The target was RsfS from Bacillota, a ribosomal silencing factor that keeps the two subunits of the bacterial ribosome from joining.

Target sequence: MGAGDGLVCGKAARRARSDHETNTDKQRHGGIQLNETIKQKALGVCEVLYNKKALDIVAIHVADKTIVADWFIICSGRAVQQVKSLADEVDHKAEELGLTLRRSEGYGEGKWVVLDFADILVHIFYPDERKYYNMERLWDEDDSAIRYSLLREEEEREAARLKKEQGAKE

The starting design was a helical minibinder of 73 residues: SQAERQAEMIYEMYSRMMGPEARREARRAHERAMRELREVERRISDPRERRRAERKILKAFFLELRAIQRRSR

Predicted starting complex, target first:
């Protein structure tokens, strides 16, 4: 009874799940489900960037033959000040997303900023630098890239179309 | 070539975030990548096949730099 009950045995799973169902929402703060927690964090970064009006957001799953799952996020700011502002916002929201900034580079110039969150690398470019380096082309061949800005813009257009159809079509 | 520019850019950005030991490893990886890129350009005449080979080399180089960076502190 004490043994099959407490947090001790696999019941830690069962009893903890019972206790998990108390009205705390902590398991939902870091991610909704599955084993895609790193992906959800990467998409969360993309959403932060999107809401801060970054341009051309791309998220690339840089999988190799190992189990290391790195995500590479690339976007642009229209001006040096926006590039810095985007970096600040990602850093500001990082803790909410379960990310810790390990290193950064390029912030002072604001032309190419890298934020290293270990499993997620964020690259924020001034547009000329992005075009010159053309970094995302490395993954053009396969479907490892999520064109986040395009998907979100399409979702918004589709939602607007559906509303128009509801309103117009009787 | 564009592939060589990309290798240089990747090396420059990441090596600045590394200490001396890791930077030496990164330099060796960079030199190897450059040699491989030049060999591809010499050996493969089909532009599509050449670009595919170049991307493989650059991806491997990028991943090697990440491995170096992750294990260095």

The site on RsfS spanned a β-sheet face and the helical segment beside it. The strands presented hydrophobic F72, W112, V114 and L121 among charged D70, R102, R103, E105 and D116. The helical part contributed Y132, Y133, M135, R137, L138 and W139, followed by a loop carrying E141 and D142. The binder lay across this surface using helices 1 and 3.

All structures and effects on binding described here were computed predictions, and none was measured. Each step was compared with the baseline, the best design up to that point.

## Step 1: R51D

Binder R51, on helix 3, had no lasting contact with the target, and R51D reversed its charge. The mutation was predicted to favor complex formation, and it entered the baseline.

The new aspartate formed a salt bridge with target R137. One turn along, binder R55 moved its packing from target E141 to R137, while binder M17 picked up target V114. The likely explanation was electrostatic, since a carboxylate suits the neighborhood of R137 better than another arginine does.

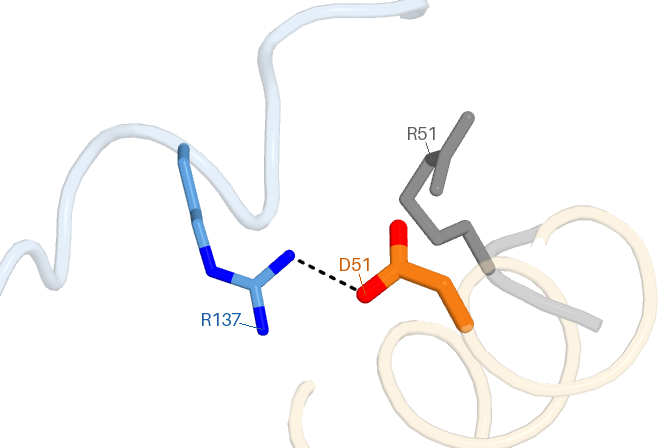
R51D beside target R137, with the old side chain in gray, the new one in orange and the target in blue. The close-ups each come from a single predicted structure, whose polar contacts are dashed; only those that persist from model to model count as bonds in the text.

## Step 2: F62Y+R66E

Both mutations fell on helix 3. Binder F62 rested against target F72, M135 and W139, while R66 paired with target D70, hydrogen-bonded to the A118 backbone and leaned on L121. In predicted binding, F62Y+R66E was a long way behind the baseline and was dropped.

The variant could not be placed reliably on the target. A hydroxyl may have been unwelcome in the hydrophobic patch, and a glutamate would be expected to repel D70, but the two effects could not be separated.

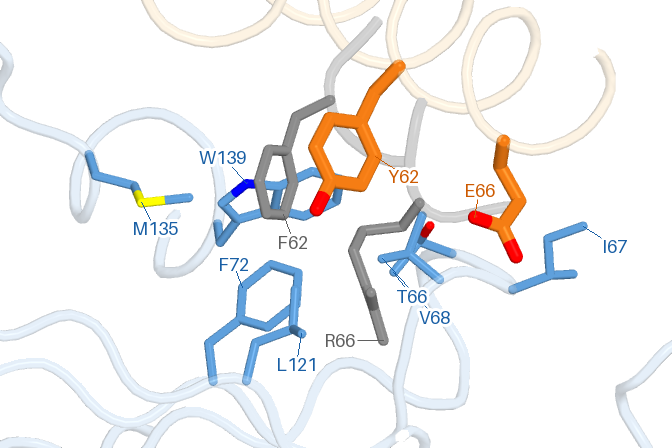
F62Y+R66E with target F72, L121, M135 and W139.

## Step 3: M17Y

Binder M17, on helix 1, lay over target R103, E105 and V114 and made a backbone hydrogen bond with R103. Modelled binding deteriorated after M17Y, so methionine stayed.

The tyrosine kept all those partners, and the losses appeared elsewhere. Binder M13 left target E105 and V114 for M135, and binder Q69 lost its hydrogen bond to target D116. A rigid ring probably fitted this part of the sheet less easily than a flexible methionine, disturbing other contacts.

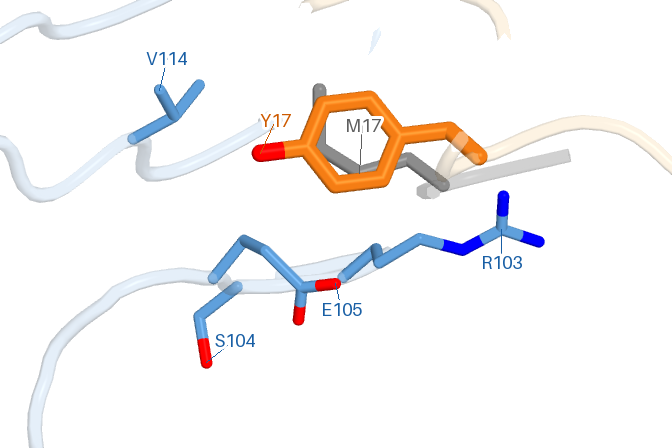
M17Y with target R103, S104, E105 and V114.

## Step 4: R16P+R52K

Binder R16, on helix 1, lay against target E105 and formed a salt bridge with it, whereas R52, on helix 3, only grazed target E141. Introducing R16P+R52K compromised the expected affinity, and the pair was not kept.

The binder shifted on the target. P16 still touched E105 but could not pair with its charge, K52 found no stable partner, and binder M17 lost target V114. A missing salt bridge and a proline within a helix were plausible causes, although the lysine may have contributed.

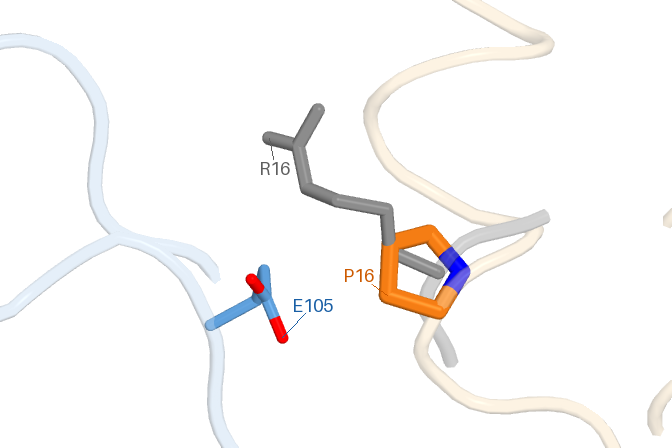
R16P with target E105.

## Step 5: R66G

R66G removed the helix 3 side chain that reached target D70, L121 and the backbone of A118. It rendered the binder far less sticky in the prediction, and the baseline stood.

No dependable bound arrangement emerged. As a single mutation, this pointed to the importance of position 66, though glycine could have acted both by deleting contacts and by loosening the helix.

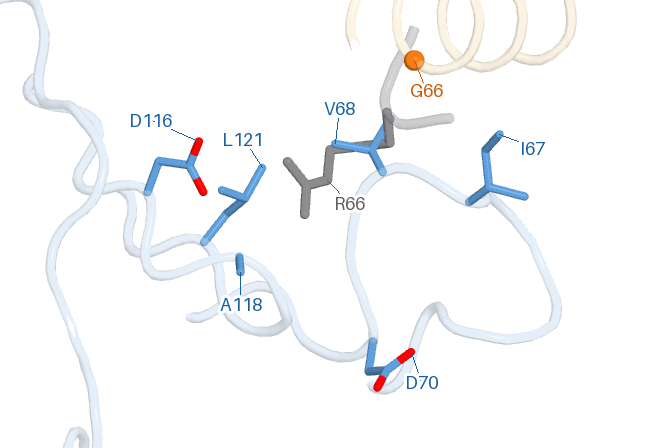
R66G with target D70, D116, A118 and L121.

## Step 6: R66A

The same arginine, with its salt bridge to target D70 and hydrogen bond to A118, was next replaced by alanine. The upshot for R66A was much worse predicted binding, and it was set aside.

The binder shifted, A66 touched target F72, and binder M13 lost target E105. Because alanine favors helices, backbone flexibility alone was unlikely to explain the glycine result. Both losses fitted a need for the reach, charge and hydrogen bonding of arginine.

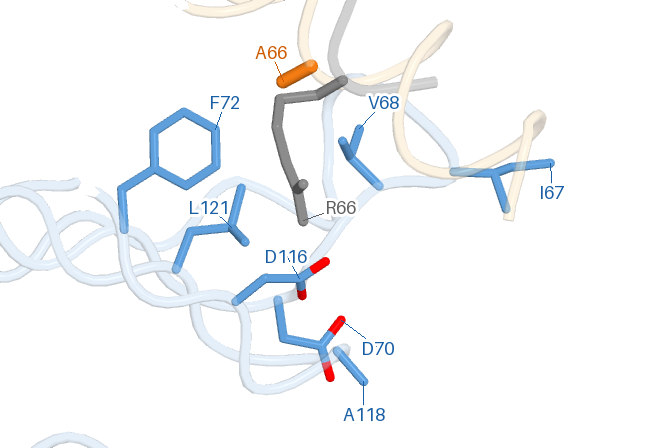
R66A with target D70, F72, A118 and L121.

## Step 7: F62L+Q69L

On helix 3, binder F62 sat among target F72, M135 and W139, and Q69 hydrogen-bonded to target D116. F62L+Q69L was computed to favor the complex, and both mutations joined R51D in the baseline.

L62 retained the partners of the phenylalanine, so an aromatic ring seemed unnecessary there. L69 gave up D116, lay against target R103 and made backbone hydrogen bonds with R102 and R103. Elsewhere, binder Q6 gained a hydrogen bond to the target Y132 backbone, L63 reached target W139, and R66 reached target F72. The leucines may have let the helix settle more snugly, but neither could be credited alone.

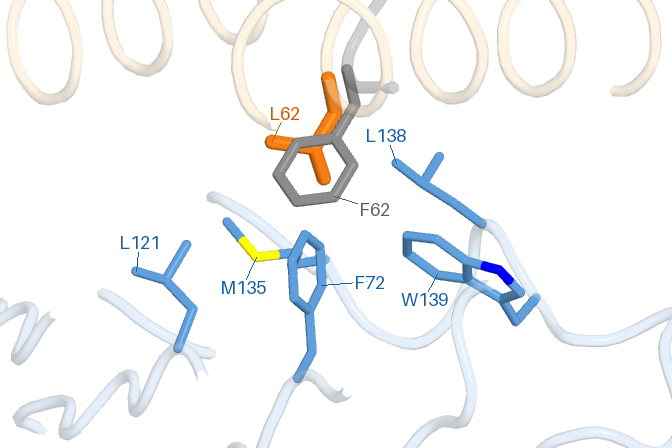
F62L with target F72, L121, M135, L138 and W139.

## Step 8: M9V+R52S

Binder M9, on helix 1, contacted target Y132 and Y133, and in this baseline R52 formed a salt bridge with target E141. For predicted binding, M9V+R52S was a setback and was not carried forward.

V9 touched target W112 and Y133 but not Y132, and binder Q6 lost its hydrogen bond to that residue. S52 made no persistent contact. The cost could have come from the short, branched valine, which suits helices poorly, from the lost salt bridge, or from both.

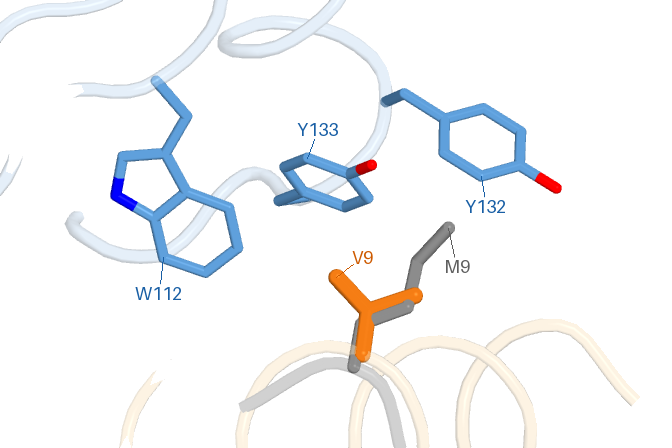
M9V with target W112, Y132 and Y133.

## Step 9: M9V+M17R

Two helix 1 methionines changed together: M9, against target Y132 and Y133, and M17, over target R103, E105 and V114. Computed binding fell sharply after M9V+M17R, leaving the baseline unchanged.

The complex was too uncertain for new contacts to be read. The loss exceeded that of the previous valine variant, casting suspicion on M17R, which would put a positive charge near target R103 and hydrophobic V114. That mutation was not tested alone, however.

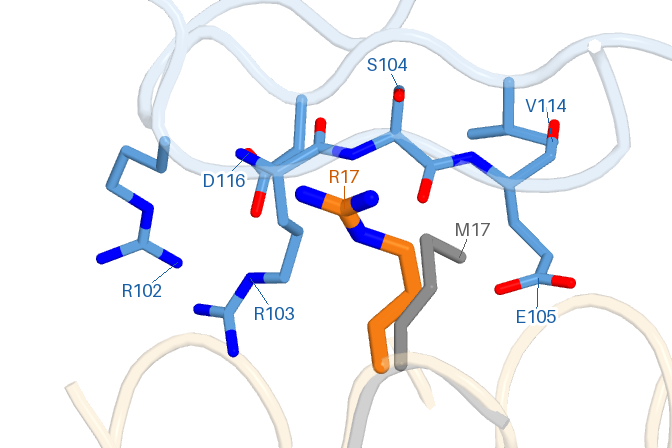
M17R, with the variant laid onto the earlier design's pose, near target R102, R103, E105 and V114.

## Step 10: Y14I+K59M

Binder Y14, on helix 1, touched target L121 and H123 and hydrogen-bonded to the histidine. K59, on helix 3, ran along target L138 and W139 to pair with D142. Y14I+K59M severely compromised the predicted affinity and was discarded.

The binder adopted a different pose, with I14 lacking a regular partner and M59 against target V68, D116 and L121. Each original residue combined a nonpolar body with a polar tip, and losing those tips may have removed interactions that specified the orientation. Their separate shares remained unknown.

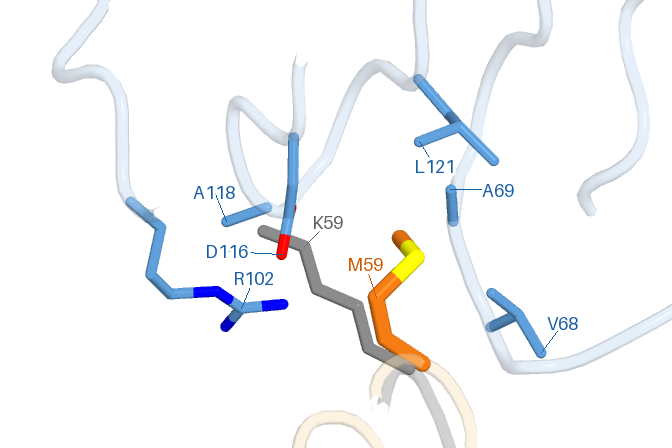
K59M, with the old binder laid onto the new pose, near target V68, D116 and L121.

## Step 11: R55F

Binder R55, on helix 3, lay against target R137 and L138, close to the like charge of R137, and formed a salt bridge with E141. R55F made the modelled binder much less sticky toward RsfS, so arginine was retained.

No trustworthy placement was found for the variant. Phenylalanine would have relieved any repulsion from R137, so the result suggested that pairing with E141, or having a flexible chain in that space, mattered more.

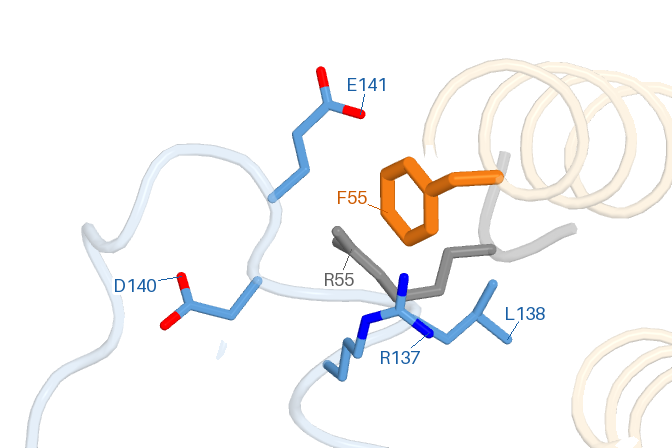
R55F with target R137, L138, D140 and E141.

## Step 12: Q2H

Binder Q2, at the beginning of helix 1, only brushed target Y132. As for Q2H, it was predicted to bind about as well as the baseline, and it was not adopted.

The histidine packed against Y132 and hydrogen-bonded to its backbone. These added contacts brought no evident benefit, perhaps because interactions at an exposed helix end compete with water.

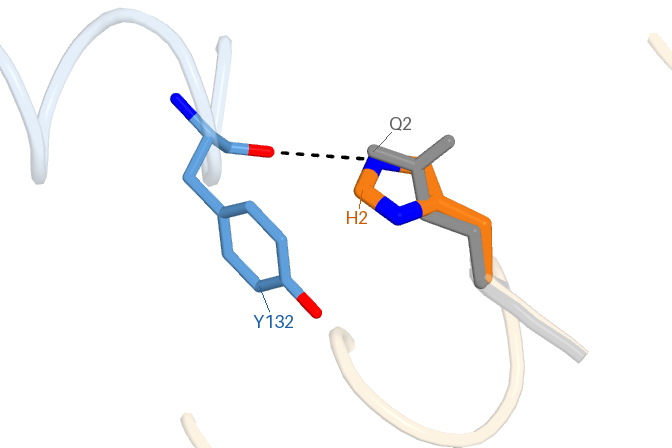
Q2H with target Y132.

## Step 13: R5E

One turn further on, binder R5 also made only glancing contact with target Y132. By prediction, R5E left complex formation essentially unaffected, and the baseline kept R5.

The glutamate hydrogen-bonded to Y132. Tolerance of a full charge reversal, together with the previous step, suggested that this end of helix 1 contributed little to recognition.

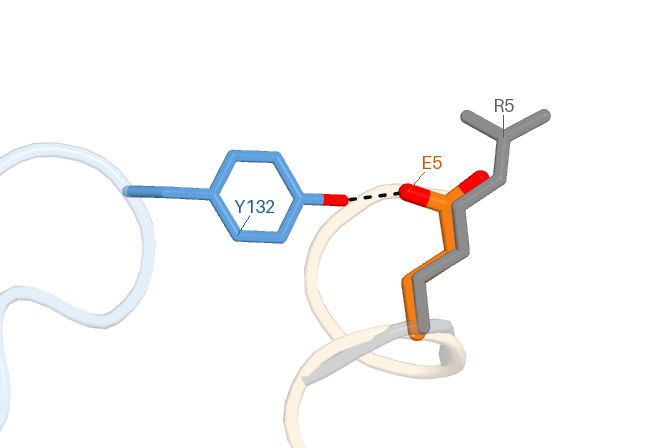
R5E with target Y132.

## Step 14: L58M

Binder L58, on helix 3, rested on target L138. In terms of expected binding, L58M was an improvement, and it was added to the baseline alongside R51D, F62L and Q69L.

Methionine kept the same partner, and the new contacts appeared on helix 1, where binder Q6 packed against target Y132 and I10 against target W112 and Y133. The unbranched side chain may have allowed both helices to seat better, although the local contacts did not explain the gain.

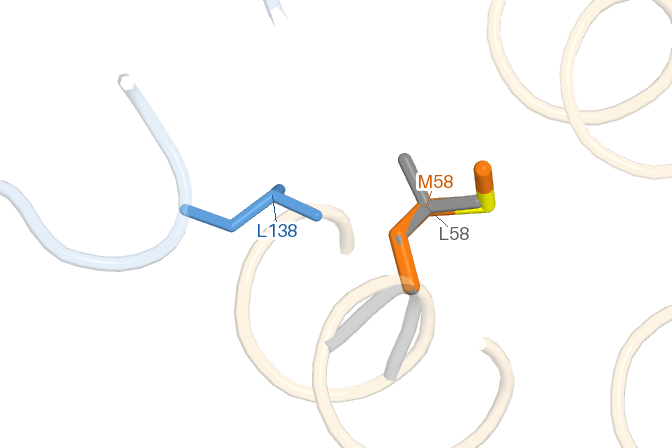
L58M with target L138.

## Step 15: Q6Y+R16E

On helix 1, binder Q6 touched target Y132 and hydrogen-bonded to its backbone, while R16 paired with target E105. Predicted binding deteriorated greatly after Q6Y+R16E, and neither mutation was kept.

The binder docked differently. Y6 lay against target E105, G106 and W112, hydrogen-bonding to the W112 backbone, and E16 paired with target R102. Repulsion from E105 or the bulk of the tyrosine could have disfavored the original arrangement, and the new contacts apparently did not compensate.

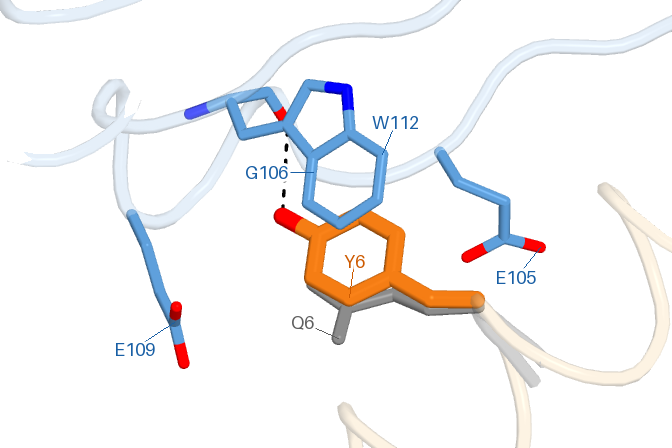
Q6Y, with the old binder laid onto the new pose, near target E105, G106, E109 and W112.

## Step 16: R55A+L69A

This step trimmed two well-separated side chains on helix 3. Binder R55 engaged target R137, L138 and E141, and L69 lay on target R103 and L121 with a backbone hydrogen bond to R102. R55A+L69A gave a far poorer computed affinity and was rejected.

The variant had no well-defined position on the target. Alanine should preserve the helix, so missing side-chain interactions were the likelier cause. Losing the E141 salt bridge would fit the R55F result, leaving the cost of L69A unresolved.

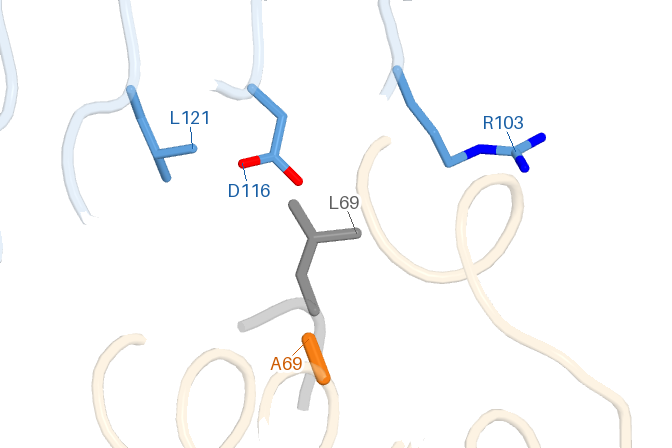
L69A with target R103, D116 and L121.

## Step 17: R66L+L69P

Binder R66 now lay against target D70, F72 and L121, keeping its salt bridge and its hydrogen bond to A118 despite the nearby positive charge of R102. Binder L69 covered target R103 and L121. R66L+L69P was predicted to leave the binder far less sticky, and the baseline held.

There was no reliable complex to inspect. Leucine could not supply the polar interactions of arginine, in line with the other substitutions at position 66, and proline probably distorted the end of helix 3. Either might have been sufficient.

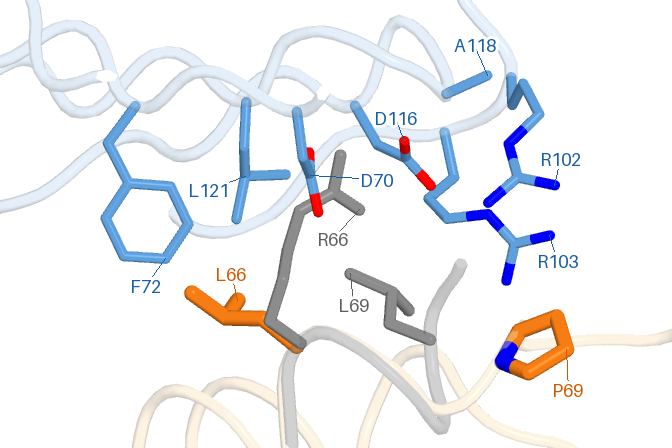
R66L+L69P, with the variant laid onto the earlier design's pose, near target D70, F72, R102, R103, A118 and L121.

## The final design

The best design was the baseline from step 14, carrying R51D+L58M+F62L+Q69L. Its interface was modelled with confidence, and its predicted binding was far better than that of the starting design.

Final sequence: SQAERQAEMIYEMYSRMMGPEARREARRAHERAMRELREVERRISDPRERDRAERKIMKAFLLELRAILRRSR

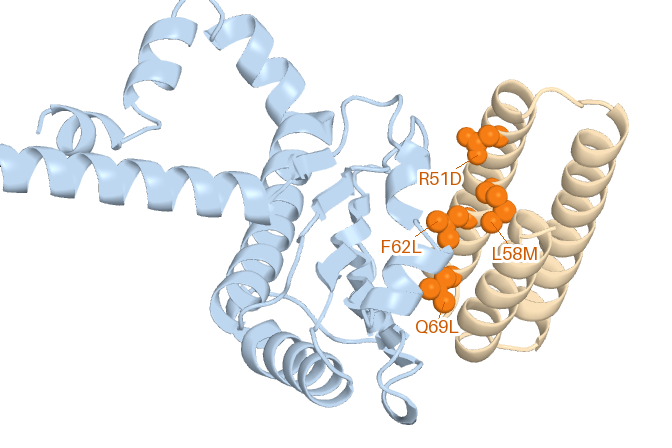
The whole final complex, with the target in pale blue, the binder in pale orange and the side chains that differ from the start as orange spheres.

## What RsfS asked of a binder

The predictions favored a hydrophobic center bordered by matched charges. On helix 3, the clearest preferences were for arginine at 66, reaching target D70 and the A118 backbone, and arginine at 55, reaching target E141. Aspartate was preferred to arginine at 51, opposite target R137. Aliphatic residues supplied much of the packing, with methionine at 58 on target L138, and leucines at 62 and 69, favored as a pair, on the target's F72, M135 and W139 patch and on R103 and L121, respectively.

On helix 1, binder M9, I10, M13 and M17 covered the target surface from Y133 across W112 to V114, and flexible methionine was favored over tyrosine at 17. Evidence for keeping binder Q6, M9, Y14, R16, R52 and K59 came only from paired mutations and was less certain, while positions 2 and 5 tolerated the changes tried.

The predictions argued against replacing R55 or R66 and, more tentatively, against putting proline in the contact helices, reversing a paired charge or exchanging polar-tipped side chains for purely hydrophobic ones. They favored keeping those polar anchors and adjusting the nonpolar packing between them with conservative substitutions.